Designing a minibinder against RecX

The target is the regulatory protein RecX, with this sequence: MVTSKPREKCYASAMRMLVRREHSTLELTNKLTAKEFDQDDIDSVISSLIQKNYQSNERFAAEFIQMRFNQGKGPIKISLDLKQRGIDQFDLSEFDFYALAYKIRQQKFGQVVPSDFKEKAKQQRFLQSRGFSFEHISQSFKTA

The starting minibinder is: SEEELEAANDPYEQDPEVDEEDVPEPAPGLSPSEYLEQLSPGELAALVLERRRRRREAAAGAAQ

The predicted pose of the binder on its target:
Amino acid sequence: MVTSKPREKCYASAMRMLVRREHSTLELTNKLTAKEFDQDDIDSVISSLIQKNYQSNERFAAEFIQMRFNQGKGPIKISLDLKQRGIDQFDLSEFDFYALAYKIRQQKFGQVVPSDFKEKAKQQRFLQSRGFSFEHISQSFKTA
Amino acid sequence: SEEELEAANDPYEQDPEVDEEDVPEPAPGLSPSEYLEQLSPGELAALVLERRRRRREAAAGAAQ
């Protein structure tokens, strides 16, 4: 049995992570560093994965955005989460956050638009905590 | 709570090294982690590409 070199083990470890899901380069670097692989090996492995298109920040971001949208998260929260994972450029334009904010408000609080100022403020704070912009929240209280 | 359950099922927050549900059916007597550790780089690449294909098909089916 031929034992694998450390770089080959690093590559295999990264590939096993990618079998599970898409990863950003920052996520892979952090996980491989936690496994105590050498940084030169990590950098070389990640460069190879990008070149072979087994890793893509763009695919990671697309899957991440879709998952967070399905969870009812707004674009402010999604953007912060992506930036924490090393993604500074991404496109949210295919997702209708106005429709999502409206749907999430109705699911949580019901269809009736509150007339009580305190109740409306409560619902607004909830939507803000989910990462919706003021514009999305404002529109979520309109019926047409 | 629903929030705790949502977090528990979130692959980006609950990020185990290997999950039994994320791998193809392994050979009898192997854990999912043991199975993946035995694969060659080419076999791992095939699984990565197959996962990407399944995600694409699921998205197309949901759209249609």

All structures and binding outcomes here are computational predictions, and none has been measured.

The first variant swaps binder Y to W at position 12, D to N at 15, L to M at 44 and R to S at 55. On the target, Y12 nestles among R21, F60, F64 and M67, D15 pairs with R20, R21 and K31, L44 covers A12, M15 and R16, and R55 grazes E63. Once these swaps are made, the predicted interaction is undermined. The binder shifts, W12 moves to the target's Q71, K103, I104 and Q107, and N15 loses its partners. Tryptophan may be too large for the original pocket. The starting design remains our template, the best design so far.

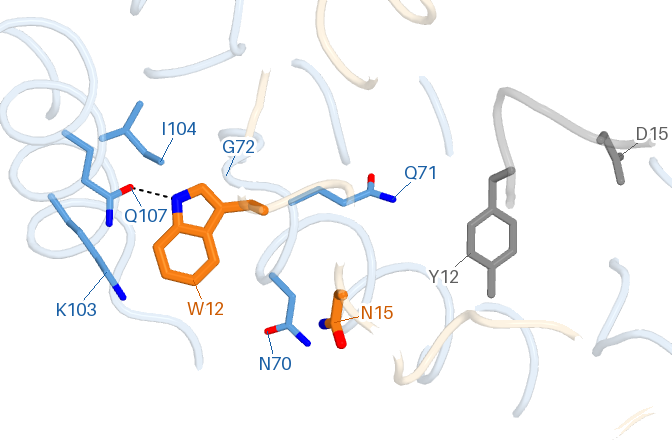
Y to W at 12 and D to N at 15, with target Q71, K103, I104 and Q107 and the old binder overlaid on the new pose; old side chains are gray, new ones orange and target residues blue. Throughout, dashed lines are the polar contacts of just the one model drawn; the text follows the consensus of the predictions, so the two can differ.

Next come E to Y at position 13, Q to D at 14, R to Q at 51 and R to K at 55. E13 forms salt bridges with target R68 and R85, Q14 brushes R20, and R51 lies along R20 and R21 while pairing with E63. The upshot is much weaker predicted binding. The pose moves, and although K55 now pairs with target E63, the bridges from 13 and 51 vanish, a plausible cause.

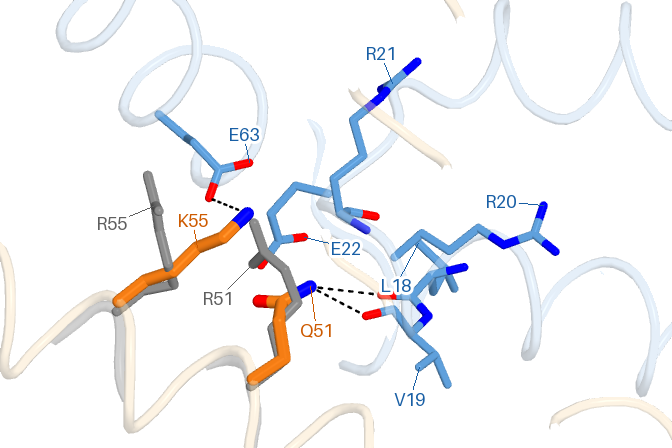
R to Q at 51 and R to K at 55, with target L18 through E22 and E63.

Now take L to A at position 44, R to E at 51, R to M at 52 and R to G at 55. Besides the contacts already described, R52 rests on target R59 and hydrogen-bonds to the N53 backbone. The predicted effect is severely detrimental, and no reliable complex emerges. Alanine offers less hydrophobic surface, glutamate could repel target E63, and glycine tends to loosen helices.

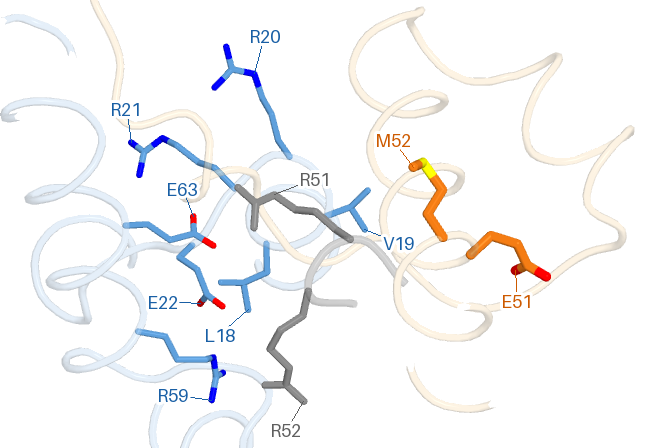
R to E at 51 and R to M at 52, overlaid on the earlier pose, with target R20, R21, R59 and E63.

The next variant has E to D at position 6, D to E at 15, E to F at 37 and L to Q at 49. E6 skims target Q71 and R130, E37 leans on R16, and L49 on Y54. Predicted binding after these swaps is far weaker. D6 gains a bridge to target R130, but the binder shifts and E15 no longer pairs with R20. The surviving contacts leave the size of the loss unexplained.

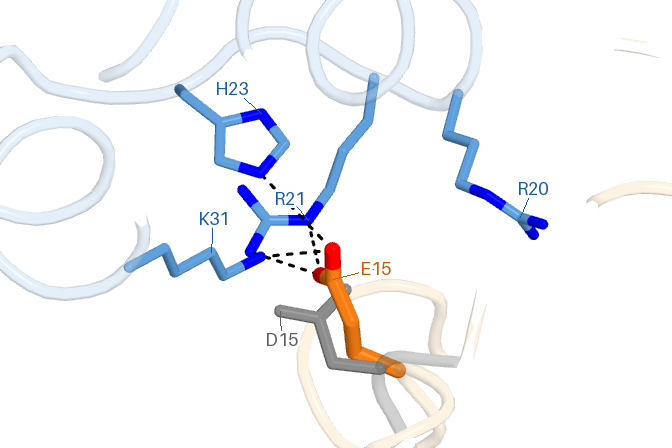
D to E at 15, with target R20, R21, H23 and K31.

Consider E to D at position 6, L to E at 36 and A to Q at 45. L36 sits against target R16, and A45 against Y54. The combination is expected to hurt binding. E36 pairs with target R20 and Q45 hydrogen-bonds to Y11, while binder D15 loses its bridge to R20. The new acid may simply compete for an arginine already in use.

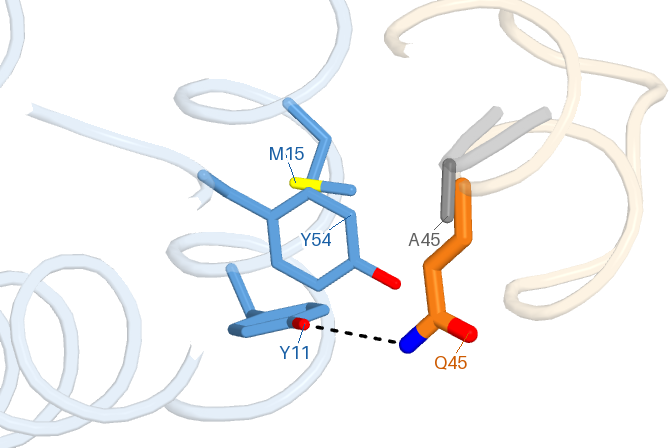
A to Q at 45, with target Y11, M15 and Y54.

Here we swap P to Y at position 16, V to Y at 48 and R to Y at 51. P16 holds target R20 through packing and a backbone hydrogen bond, and V48 fits against M15, L18 and V19. In silico, affinity should fall sharply. The complex cannot be modelled with confidence, perhaps because bulky rings crowd the face of the binder's third helix.

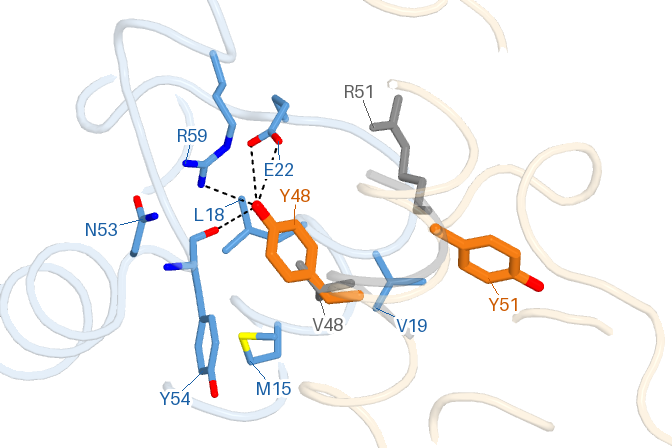
V to Y at 48 and R to Y at 51, with target M15, L18, V19 and Y54.

Next are E to Y at position 6, E to N at 13, D to W at 15 and L to D at 36. The old residues at 13 and 15 both pair with basic target side chains. With these swaps made, the modelled interaction is weakened. The binder docks differently, with W15 on target F64 and M67 and N13 unengaged. The loop's acids probably help set its position.

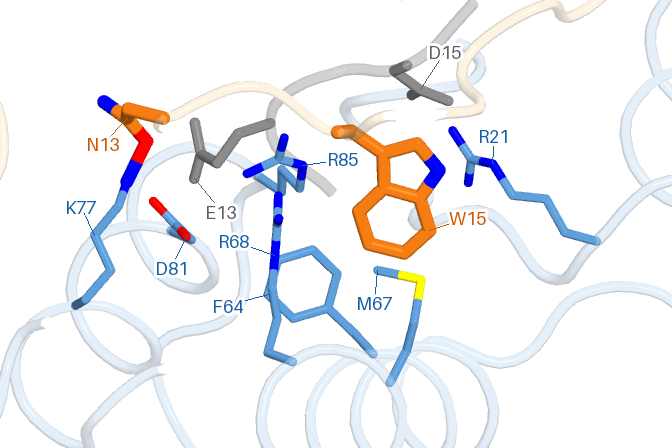
D to W at 15 and E to N at 13, with target F64, M67, R68 and R85 and the old binder overlaid on the new pose.

Now we swap P to Q at position 16, E to S at 37 and L to V at 44, where the old residues touch the target's A12-to-R20 stretch. This variant is predicted to bind far worse, with no dependable pose. Valine is shorter than leucine and less comfortable in a helix, so position 44 is one suspect.

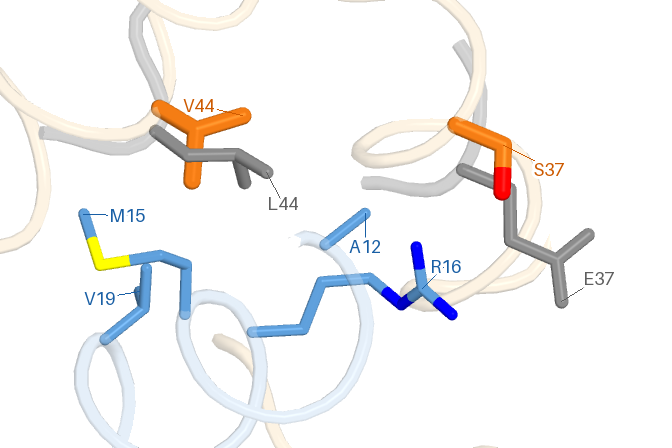
L to V at 44 and E to S at 37, with target A12, M15, R16 and V19.

Take E to S at position 6, P to M at 16, A to M at 45 and V to I at 48. The last two positions face target Y54 and the M15, L18 and V19 patch, respectively. The computed effect is roughly neutral, so the template stays. M45 and I48 keep those contacts, suggesting room for modest hydrophobic growth. Binder D15 loses its bridges to target R20 and R21, so those appear dispensable here.

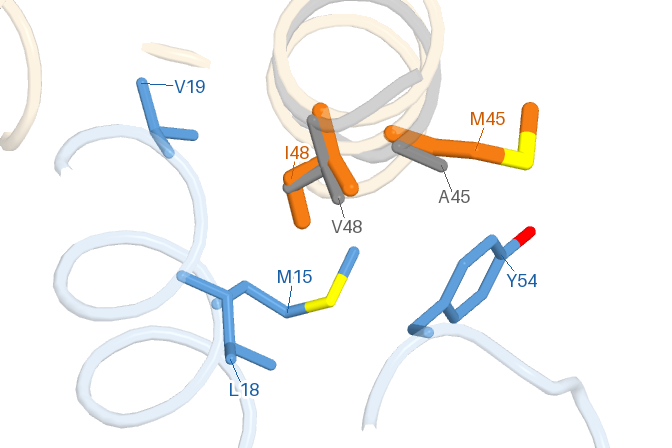
V to I at 48 and A to M at 45, with target M15, L18, V19 and Y54.

The following variant carries E to D at position 6, P to Q at 16, L to V at 47 and R to W at 55. L47 touches target V19, and P16 holds R20. Binding afterward is predicted to be weaker. D6 pairs with target R130 and W55 lies on E63 and Q66, but Q16 lets go. These peripheral gains may not offset a smaller side chain against V19.

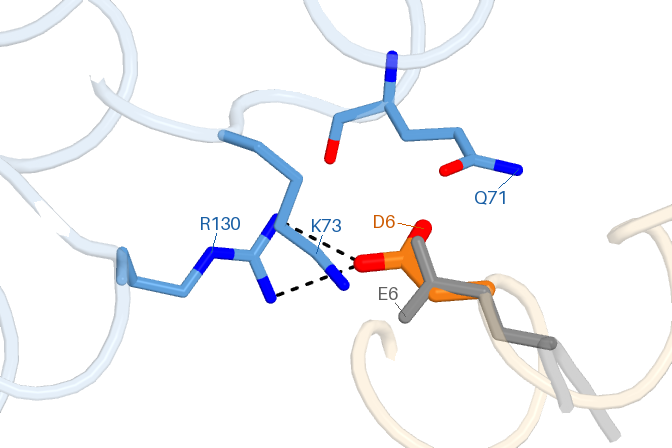
E to D at 6, with target Q71, K73 and R130.

Let's look at E to P at position 6, D to F at 15, L to T at 36 and L to M at 49. D15 has basic partners, while the leucines touch target R16 and Y54. These swaps are predicted to hurt binding. The pose changes and F15 finds no lasting partner, though T36 and M49 keep their contacts. A hydrophobic ring seems ill-suited to the charged surroundings of D15.

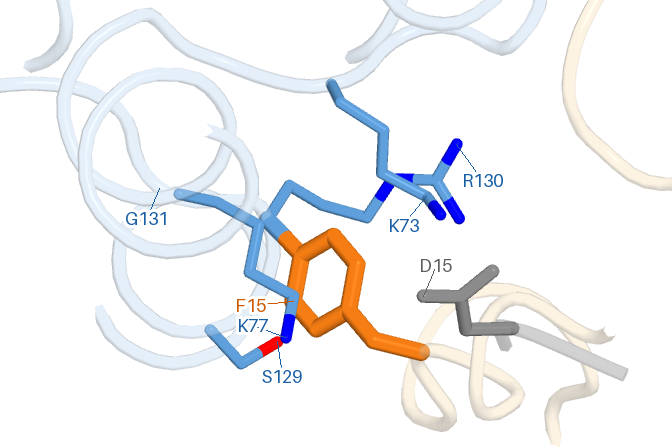
D to F at 15, with target K73, K77 and R130 and the old binder overlaid on the new pose.

Next we try D to T at position 22, L to A at 36 and R to L at 52. D22 only brushes target V19 and R20, L36 meets R16, and R52 lies against the like-charged R59. By calculation, affinity should hardly change, and the template is kept. T22 settles on target V19 and L52 still covers R59. Relief of repulsion may be offset by binder R51 losing its bridge to E63.

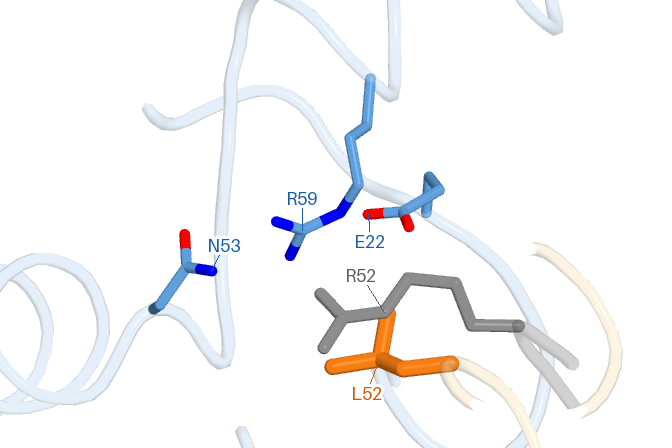
R to L at 52, with target E22, N53 and R59.

Now come P to F at position 11, Y to F at 12 and L to R at 44. P11 rests on target M67, beside the pocket holding Y12, and L44 covers A12, M15 and R16. Once these are made, the predicted interaction is badly undermined, with no trustworthy pose. Arginine puts a positive charge near target R16, and losing proline may slacken the loop.

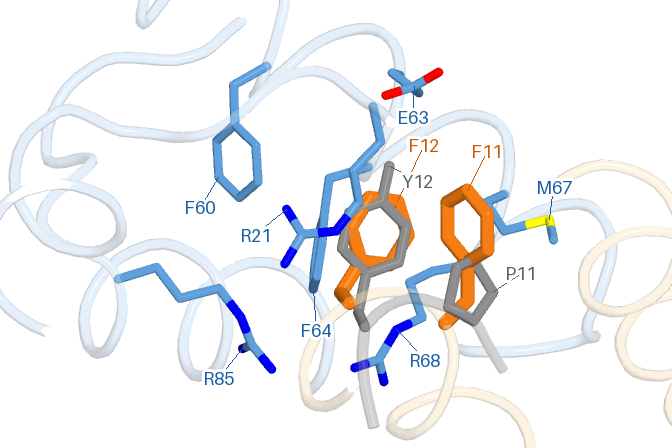
Y to F at 12 and P to F at 11, with target R21, F60, F64 and M67.

Another variant combines Y to F at position 12, D to N at 22, R to M at 52 and R to A at 55. Y12 fills the pocket by target F60 and F64, R52 abuts R59, and the other two make glancing contacts. The result is better predicted binding, and this becomes the template. F12 keeps the pocket and adds target E63, N22 hydrogen-bonds to the R20 backbone, and M52 covers R59 without repulsion. Any could contribute. F12 and M52 each appeared in a much weaker variant, where their companion swaps now look the likelier culprits.

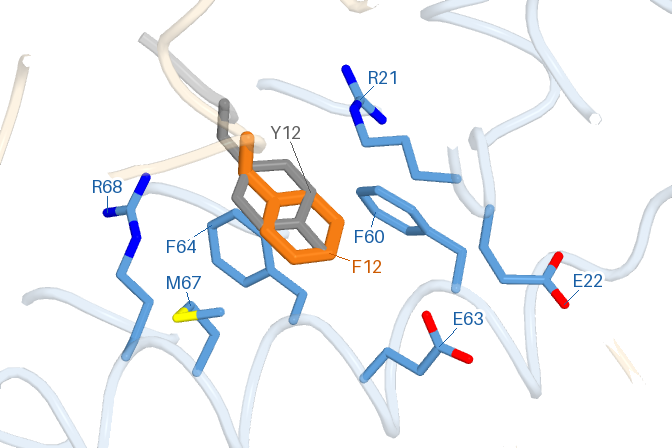
Y to F at 12, with target R21, F60, E63, F64 and M67.

On this template we swap D to N at position 19, E to T at 20 and A to P at 27. D19 grazes target R20 and R21, and the others have no stable partner. The predicted effect is favorable, and all three are carried forward. N19 makes a backbone hydrogen bond to target R20, T20 brushes that arginine, and P27 stays clear. Contacts explain little here, though proline may steady the loop.

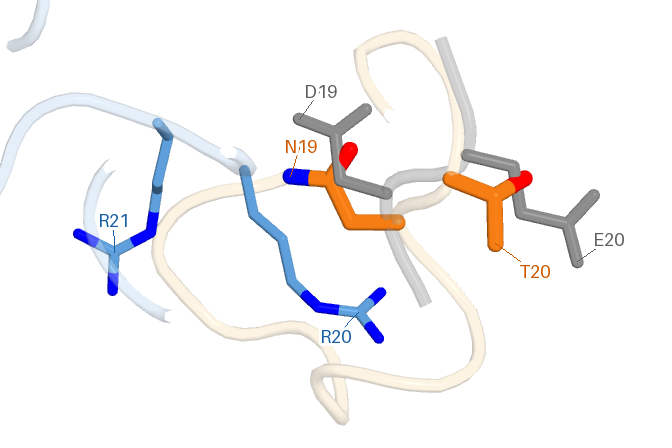
D to N at 19 and E to T at 20, with target R20 and R21.

Next are D to L at position 10, E to A at 37 and A to L at 55. D10 pairs with target R68 and hydrogen-bonds to Q71, E37 leans on R16, and A55 skims E63. Modelled binding after these swaps is weaker. L10 has no partner, the pose shifts, and binder P11 leaves target R21 and M67. The aspartate probably anchors this end of the loop.

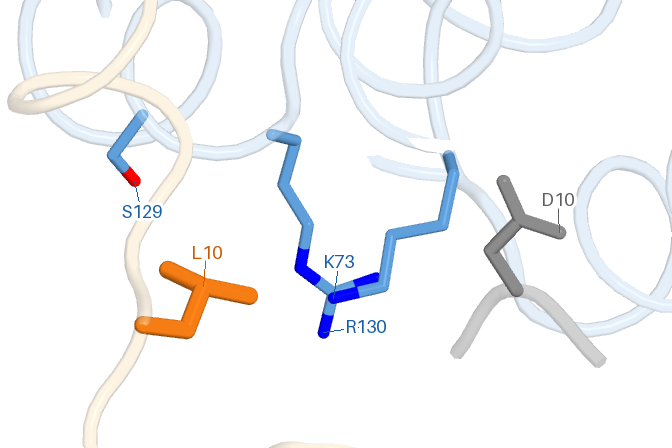
D to L at 10, with target K73, S129 and R130 and the old binder overlaid on the new pose.

Consider E to K at position 37, L to H at 47 and L to W at 49, which touch target R16, V19 and Y54, respectively. Together they are expected to hurt binding. K37 and H47 stay in contact, but W49 leaves Y54. Lysine beside arginine, and polar histidine against valine, are plausibly poorer matches.

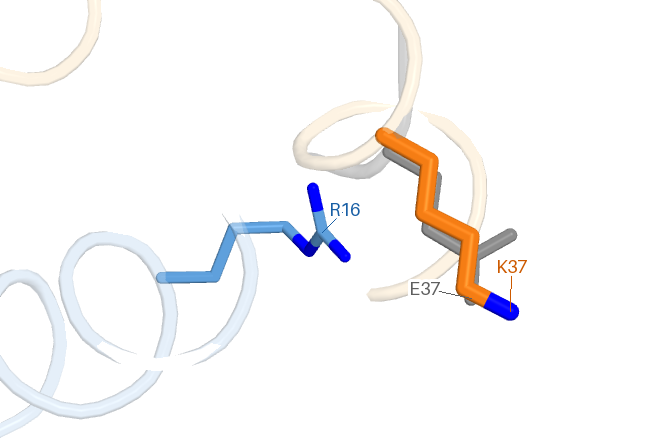
E to K at 37, with target R16.

Now take D to F at position 10, S to A at 33, L to M at 36 and L to V at 47. D10 holds target R68 and Q71, S33 hydrogen-bonds to R20, and the leucines meet R16 and V19. In silico, affinity should drop steeply. The polar bonds from 10 and 33 disappear, the pose moves, and binder P11 again leaves M67, supporting an anchoring role for D10.

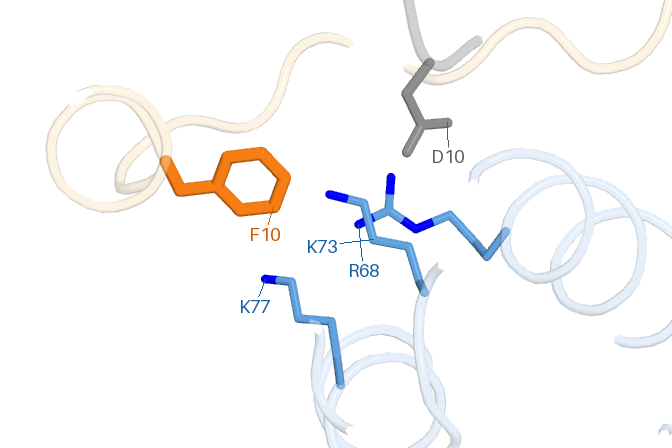
D to F at 10, with target R68, K73 and K77 and the old binder overlaid on the new pose.

Here we swap E to A at position 13, L to V at 36 and L to Y at 44. E13 bridges target R68 and R85, and both leucines touch R16. With these changes, the predicted interaction is greatly weakened. Y44 keeps its packing and adds a hydrogen bond to target R16, but A13 makes no contact, and binder P16 and N19 release R20. The lost salt bridges are a likely cause.

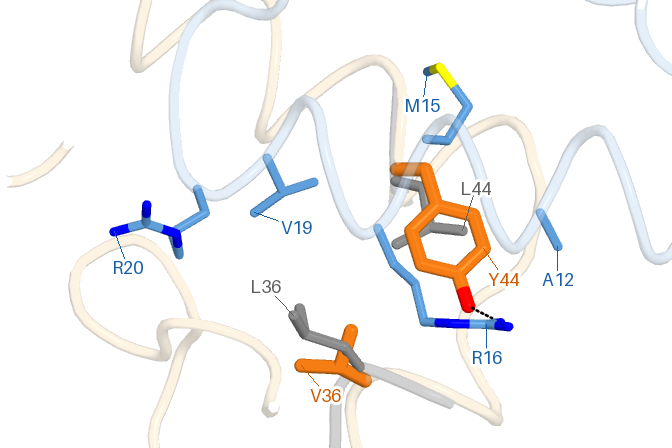
L to Y at 44 and L to V at 36, with target A12, M15, R16, V19 and R20.

The best design overall carries F12, N19, T20, N22, P27, M52 and A55, and is predicted to bind far better than the start, with a confidently modelled interface. Its sequence is: SEEELEAANDPFEQDPEVNTENVPEPPPGLSPSEYLEQLSPGELAALVLERMRRAREAAAGAAQ

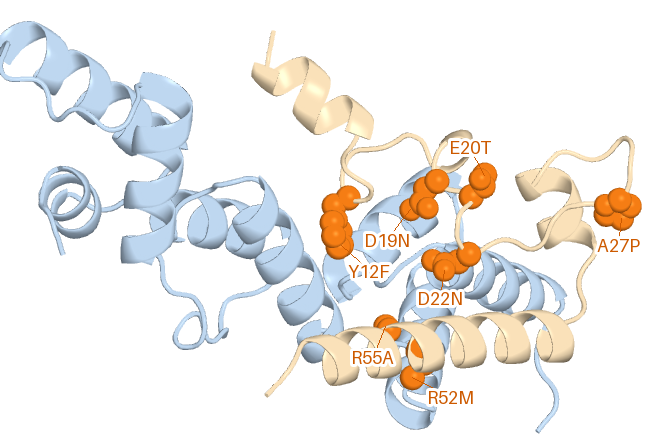
The final complex, with the target pale blue, the binder pale orange and side chains that differ from the start as orange spheres.

What does RecX want from a binder? Since swaps always came in groups, each preference is an inference. In the binder's loop, the predictions favor acids at 10 and 13, facing target R68 and R85, proline at 11, and phenylalanine at 12 in the pocket by F60, F64 and M67. They also favor keeping D15 and surrounding target R20 with hydrogen bonds, from N22, S33 and the backbone at 16 and 19.

On the binder's third helix, they favor leucine at 44, 47 and 49 and valine or isoleucine at 48, covering target A12, M15, L18, V19 and Y54. Position 51 does best as arginine, while 52 suits an uncharged chain such as methionine against target R59. They disfavor removing the anchoring acids at 10 and 13, placing positive charge beside target R16, and putting large rings at 44, 48, 49 or 51.